# Side-chain swaps in a minibinder against a carboxymuconolactone decarboxylase-like protein

The starting design is a 63-residue minibinder that lays two helices across a largely helical surface of its target, a bacterial carboxymuconolactone decarboxylase-like domain-containing protein. All structures and effects described here come from computational prediction, not measurement.

Target sequence: MRLRDVERGGRWSTRLLIQFISMLSGVRLPDAARVAFYDRDFISPGLGQWAQRTMRGPSEWSVAERELMAAAVARRNSCAFCIGAHTAVAMRGMDPQTVTAALEDPASAPISPYLRAAMAFNDKLTVDPGLMTADDARAALASGMTTQQLEDASAVAALFNIITRYADALNFSIPSDLDFGKSAGTLLKRGYH

Starting design: SRKEIKERLENVIPNGIKDYNALKRVFDAIGPKSFKDFLKRYKRDAGNFIKQQRKFIDKAFSN

Predicted complex (target, then binder):
Amino acid sequence: MRLRDVERGGRWSTRLLIQFISMLSGVRLPDAARVAFYDRDFISPGLGQWAQRTMRGPSEWSVAERELMAAAVARRNSCAFCIGAHTAVAMRGMDPQTVTAALEDPASAPISPYLRAAMAFNDKLTVDPGLMTADDARAALASGMTTQQLEDASAVAALFNIITRYADALNFSIPSDLDFGKSAGTLLKRGYH
Amino acid sequence: SRKEIKERLENVIPNGIKDYNALKRVFDAIGPKSFKDFLKRYKRDAGNFIKQQRKFIDKAFSN
Repeated sequence: MRLRDVERGGRWSTRLLIQFISMLSGVRLPDAARVAFYDRDFISPGLGQWAQRTMRGPSEWSVAERELMAAAVARRNSCAFCIGAHTAVAMRGMDPQTVTAALEDPASAPISPYLRAAMAFNDKLTVDPGLMTADDARAALASGMTTQQLEDASAVAALFNIITRYADALNFSIPSDLDFGKSAGTLLKRGYH
Repeated sequence: SRKEIKERLENVIPNGIKDYNALKRVFDAIGPKSFKDFLKRYKRDAGNFIKQQRKFIDKAFSN
């Protein structure tokens, strides 16, 4: 991470806690958790609650589908940490080969027409927001998804366009695939708190 | 440099505004009331993030 005070924990006691947790777990504490320890208002009470409502609240999209949408946004924004983290969570609730295919090319992947349309909408919002028109929403709704499904997909993309750029600005350390797998269980169980 | 990191963090906000403006343009044109309620919630959540990000930047860069 680019900010050593945040990475190590700004306070002396926080630095010791981060080192202790890293030693007991056998892995480096993820940079997202280190940011939360440094400034609890950033992750826990505000952004964490926003992320929790979006990614874990009631929805016609499964948790895995929303995590796949997050990973897809992260891929377009070249946020390697976010790609690895959210891909790993999606693979716990979806066939991993389907997740991989959908990230490579949602248009040809073996996913529902609703998910395909939502991912196409989110991709344009991520890459070309200035070119978005009502026709993009009409195309997504023409798949047969509900207006609530489009709102929920849009919420994921809007949130993760912010999160991925923030993580990239701080240059979060990229753990191994094994460490992403361990962290995916925690993110799935506890959510964004 | 710390100045470059600060500038990168501050640039996150303009990108979030682009997404809000795009969603507002698209959803206002469609018309369902639920979309207006969604835009209000998104604006609230994004606004709260902006306030918290400014606090984080001030804390991390206050030397």

On binder helix 1, Leu23, Val26 and Phe27 gather around target Phe121. On helix 2, Ser34, Phe35, Phe38 and Arg41 surround target Glu151, while Phe49 rests on a hydrophobic patch that includes target Phe42, Trp50 and Tyr166. Each step modifies the best design so far, and only improvements are carried forward.

## Phe27→His

Binder Phe27 sits against target Phe121, Leu150 and Ser154. On this prediction, histidine would make binding weaker. His27 holds no lasting contact, probably because its smaller, polar ring suits this mostly hydrophobic site poorly.

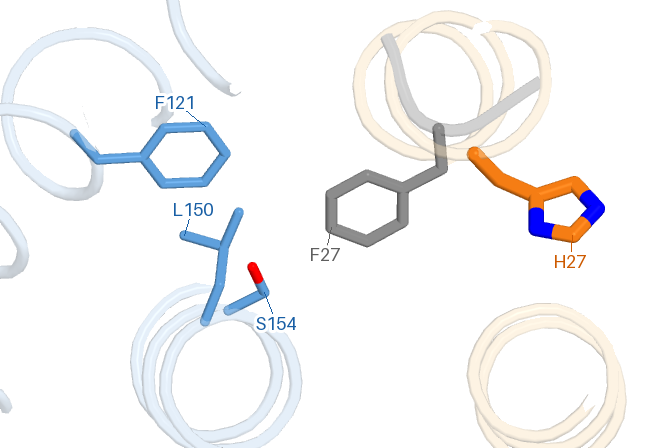
Phe27→His, with the old side chain in gray, the new one in orange, and target Phe121, Leu150 and Ser154 in blue. In every panel, a dashed line is a polar contact in that particular model; a bond that most other predictions lack is treated as absent in the text.

## Val26→Tyr

Binder Val26 lies among target Phe121, Met132, Thr133 and Ala137. With tyrosine, predicted affinity falls sharply. The variant cannot be placed reliably on the target, so crowding by the large ring is only a plausible explanation.

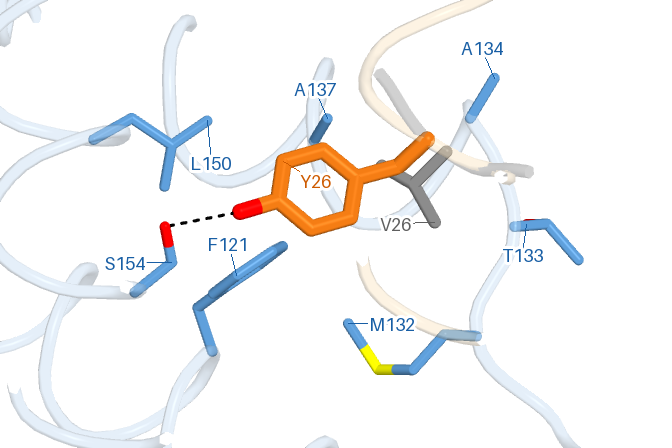
Val26→Tyr beside target Phe121, Met132, Thr133 and Ala137.

## Ala22→Leu

Binder Ala22 touches target Pro129 and Met132. Following the swap to leucine, modelled binding is greatly reduced. Leu22 retains only Pro129, and binder Asp19 loses its contact with target Leu125 and its hydrogen bond to target Asn161. The added bulk may wedge the helix away.

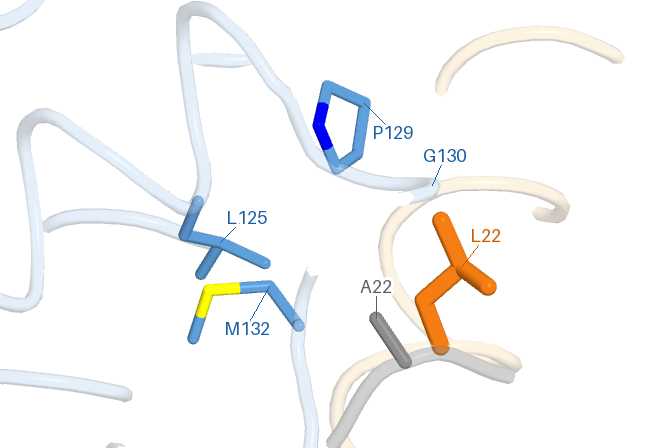
Ala22→Leu near target Leu125, Pro129 and Met132.

## Phe35→Tyr

Binder Phe35 leans on target Thr147 and Glu151. The tyrosine variant shows no appreciable predicted gain or loss and is set aside. Tyr35 keeps both partners, suggesting that the hydroxyl is tolerated but adds little.

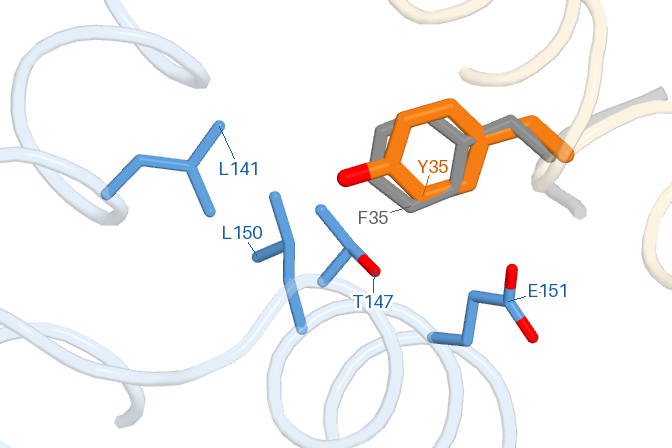
Phe35→Tyr with target Thr147 and Glu151.

## Phe27→Val

This step puts valine in place of the binder ring that meets target Phe121, Leu150 and Ser154. Binding is predicted to weaken. Val27 finds no stable partner, and binder Ser34 loses its hydrogen bond to target Glu151. Hydrophobic character without reach appears insufficient here.

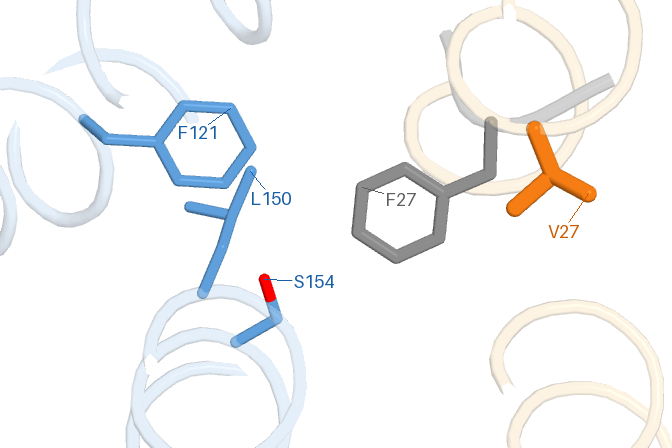
Phe27→Val facing target Phe121, Leu150 and Ser154.

## Arg25→Ile

Binder Arg25 donates hydrogen bonds to the backbone of target Pro129, Gly130 and Met132. With isoleucine, computed affinity falls. Ile25 merely grazes Met132, and its lack of side-chain donors is the likely cause of the decline.

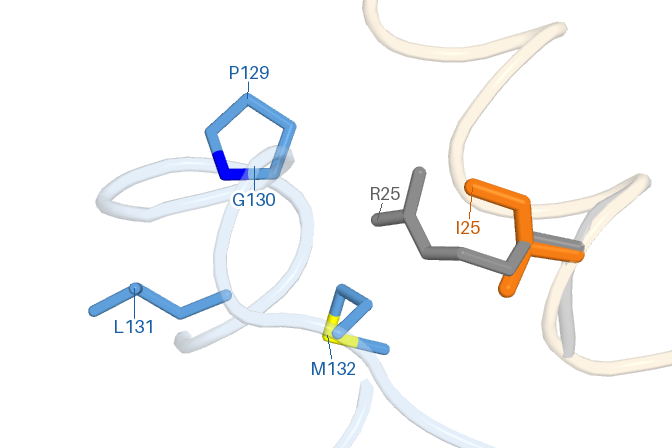
Arg25→Ile alongside target Pro129, Gly130 and Met132.

## Gln53→Asp

Binder Gln53 rests against target Tyr166. After the swap to aspartate, predicted binding is reduced. Asp53 keeps that contact and adds a hydrogen bond to Tyr166, but binder Phe49 parts from target Phe42. One hydrogen bond may not repay the cost of placing a charge among aromatic rings.

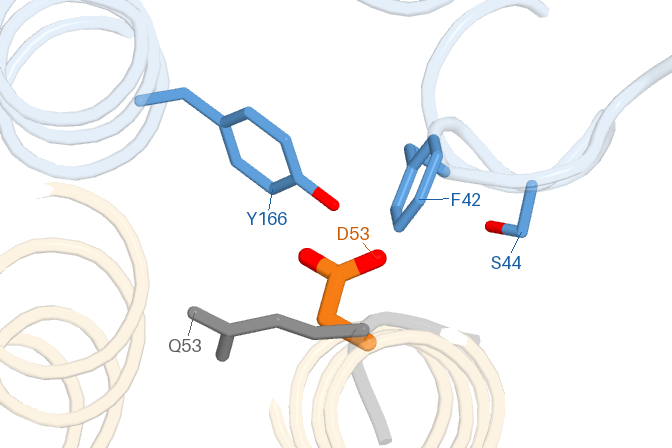
Gln53→Asp near target Phe42 and Tyr166.

## Arg25→Glu and Phe38→Asp

Binder Arg25 bonds to the target backbone around Pro129, while binder Phe38 covers target Glu151, Ser154 and Ala155. The double variant is expected to bind far worse and is dropped. Glu25 only brushes target Met132. Asp38 brings a negative charge close to target Glu151, which loses its links to binder Ser34 and Arg41. Repulsion and lost hydrogen bonds could both contribute, but their shares cannot be separated.

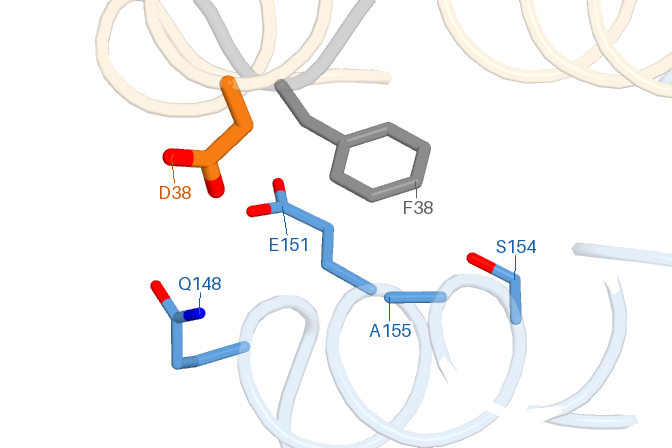
Phe38→Asp beside target Glu151, Ser154 and Ala155.

## Phe38→Tyr

Here binder Phe38, lying over target Glu151, Ser154 and Ala155, changes alone. According to the prediction, tyrosine would weaken binding. Tyr38 still touches Glu151 and Ala155, and forms hydrogen bonds to Ser154 and the Ala155 backbone. These contacts do not explain the loss, although stripping water from the hydroxyl could be costly.

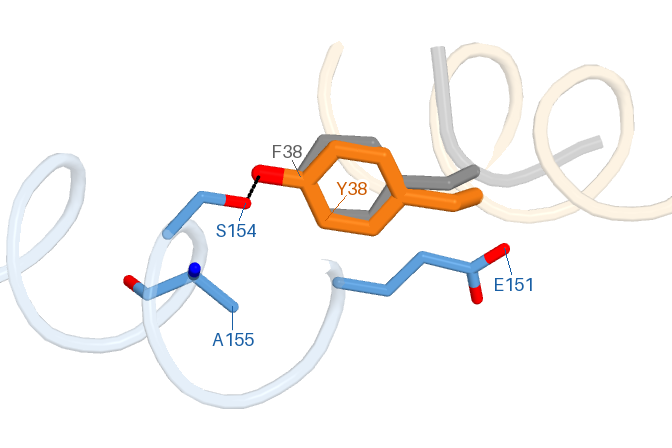
Phe38→Tyr with target Glu151, Ser154 and Ala155.

## Gln53→Phe

Binder Gln53 has target Tyr166 as its one partner. With phenylalanine, predicted affinity rises, and this variant becomes the best design so far. Phe53 contacts both target Phe42 and Tyr166, and binder Asn48 gains a hydrogen bond to the backbone of target Pro45. A nonpolar ring probably matches this aromatic patch better than an amide or carboxylate.

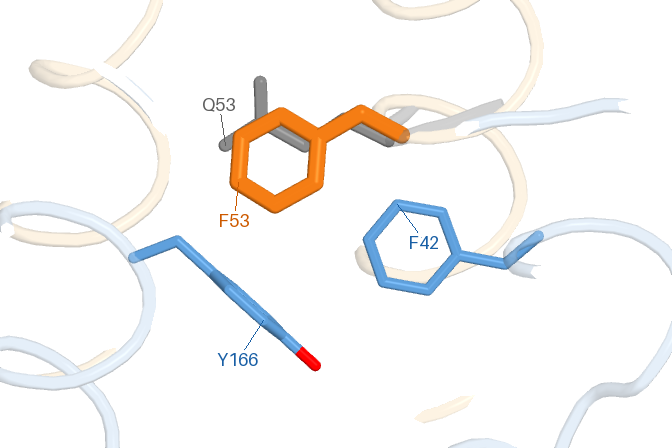
Gln53→Phe next to target Phe42 and Tyr166.

## Ile30→Val and Phe56→Leu

In the Phe53 design, binder Ile30 touches target Ala137, and binder Phe56 spans target Val6, Val35, Tyr38, Asp39 and Phe42. Following both swaps, computed binding is reduced. Val30 makes only glancing contacts, and Leu56 no longer reaches Val6 or Val35. The smaller side chains probably leave space unfilled, though neither can be blamed individually.

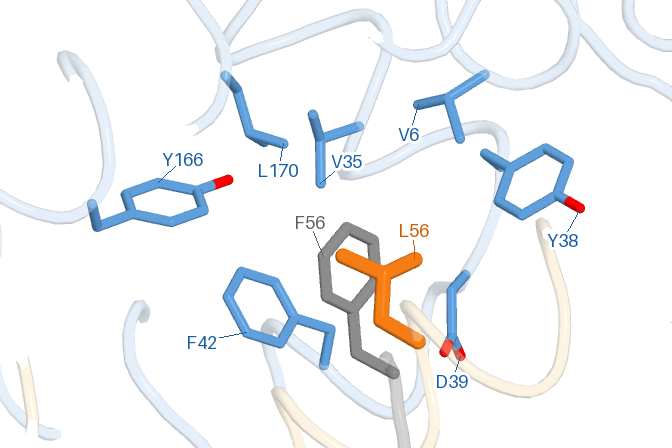
Phe56→Leu among target Val6, Val35, Tyr38, Asp39 and Phe42.

## Ile5→Thr and Gln52→Arg

Binder Ile5 meets target Arg2 and Leu3, and binder Gln52 now touches target Phe42. The double variant is predicted to bind better, so both swaps are kept. Thr5 retains the same partners, while Arg52 adds contact with target Gly46 and a hydrogen bond to the backbone of target Asp41. Arginine's reach may help, but neither swap is tested alone.

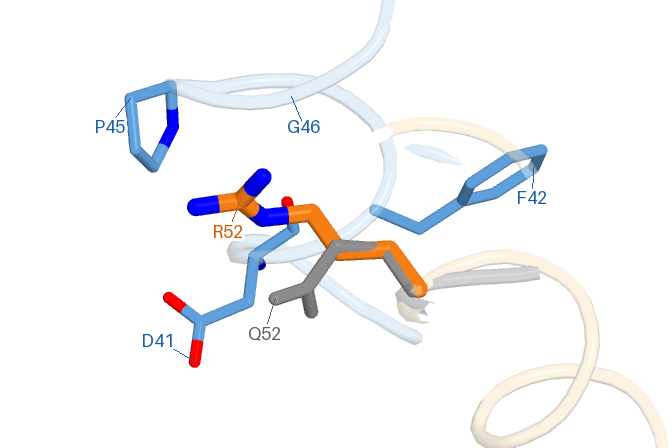
Gln52→Arg near target Asp41, Phe42 and Gly46.

## Ala46→Tyr

Binder Ala46 scarcely reaches target Trp50. On this prediction, tyrosine would leave binding about the same, so alanine stays. Tyr46 settles against target Trp50 and Ile162, and the contacts do not reveal why this extra packing brings no benefit.

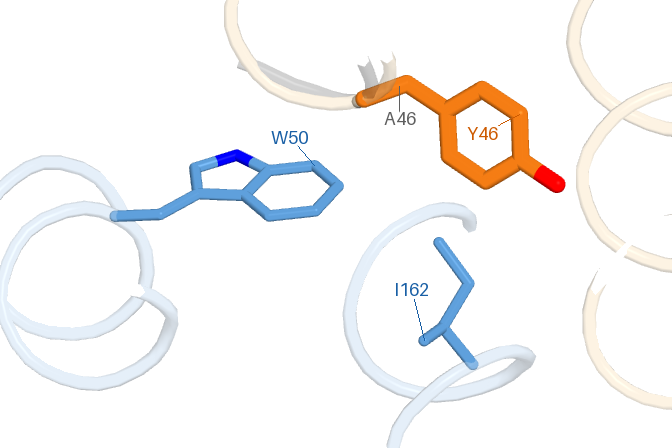
Ala46→Tyr beside target Trp50 and Ile162.

## Phe53→Tyr

Binder Phe53 lies against target Phe42 and Tyr166. With tyrosine, modelled affinity stays roughly where it is, and phenylalanine is retained. Tyr53 makes the same contacts, suggesting that the ring is what matters.

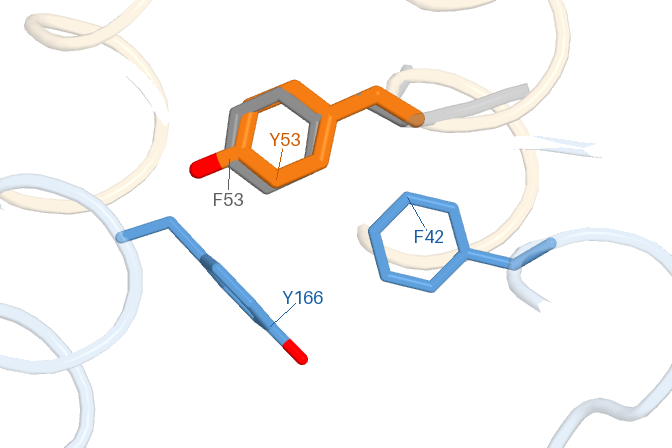
Phe53→Tyr with target Phe42 and Tyr166.

## Phe27→Trp

Binder Phe27 still contacts target Phe121, Leu150 and Ser154. After the swap to tryptophan, predicted binding is reduced. Trp27 keeps Leu150 but trades the others for target Thr147 and Glu151, and the salt bridge from binder Arg41 to Glu151 disappears. The larger ring seems to fit the original site poorly and disturb its neighbors.

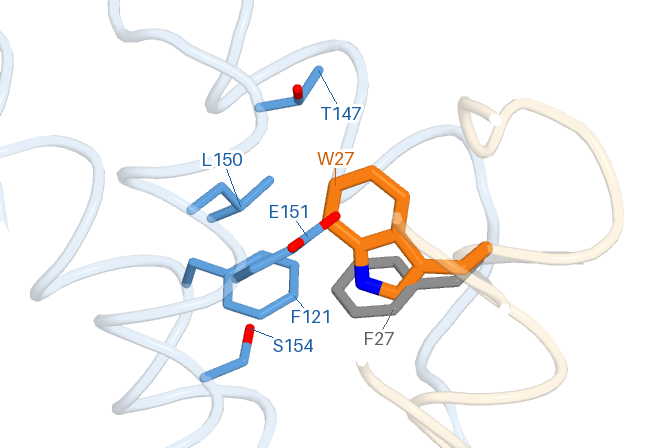
Phe27→Trp among target Phe121, Thr147, Leu150, Glu151 and Ser154.

## Ala46→Leu

Binder Ala46 makes only faint contact with target Trp50. The leucine variant is expected to bind better and becomes the best design so far. Leu46 just skims target Trp50 and Ile162. Farther away, binder Lys18 regains target Pro129, and binder Asp19 exchanges its hydrogen bond to target Asn161 for a salt bridge with target Arg165. The local contacts do not explain why leucine outperforms tyrosine.

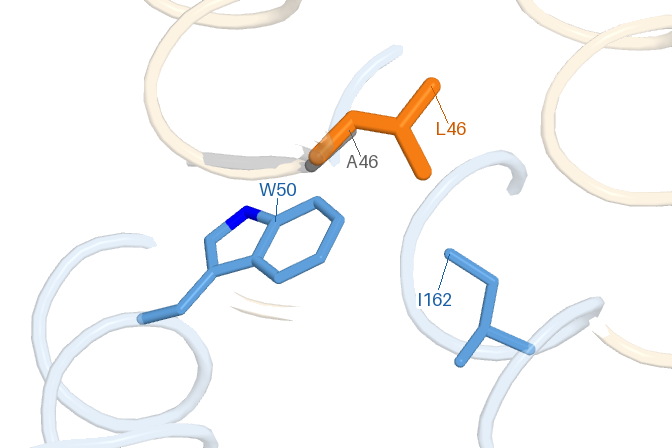
Ala46→Leu next to target Trp50 and Ile162.

## Ile30→Met

Binder Ile30 now rests on target Ala134 and Ala137. Methionine is predicted to make little difference and is not adopted. Met30 also reaches target Arg138, but binder Val26 loses target Phe121 and Ala137, so gains and losses may cancel.

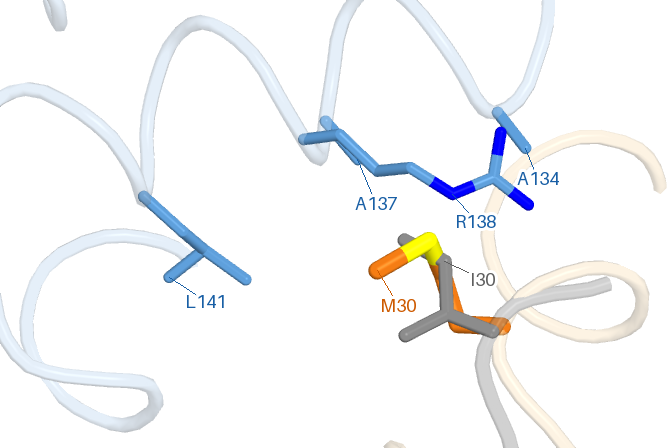
Ile30→Met near target Ala134, Ala137 and Arg138.

## The design with Ile5→Thr, Ala46→Leu, Gln52→Arg and Gln53→Phe

The best design overall carries these four swaps. It is predicted to bind far better than the start, and its interface is modelled with confidence.

Final design: SRKETKERLENVIPNGIKDYNALKRVFDAIGPKSFKDFLKRYKRDLGNFIKRFRKFIDKAFSN

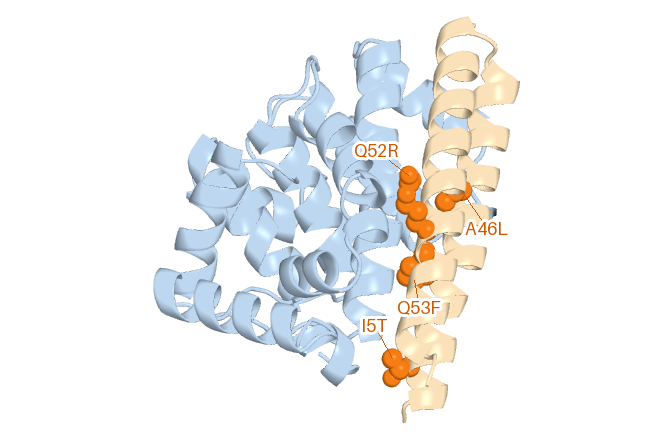
The final complex, with the target in pale blue, the binder in pale orange, and side chains that differ from the start as orange spheres.

## What the predictions favor

On binder helix 1, the predictions favor a close match in size: small alanine at 22, compact valine at 26, and phenylalanine at 27 against target Phe121 and Leu150. Arginine at 25 supplies hydrogen bonds to the target backbone.

On binder helix 2, they favor phenylalanine at 38, leucine at 46, and either phenylalanine or tyrosine at 35 and 53, with the ring at 53 meeting target Phe42 and Tyr166. Binder Thr5 and Arg52 are supported only as a pair, as is keeping Ile30 and Phe56 over smaller residues. Binder Leu23 and Phe49 provide further packing, and Arg41 and Asp45 form salt bridges, though none of these is varied.

The predictions argue against bulk at binder positions 22 and 26, smaller or larger replacements at 27, a hydroxyl at 38 and negative charge at 53. Acidic residues at 25 and 38 together are strongly disfavored. Across this surface, suitable size and polarity appear to matter more than simply adding contacts.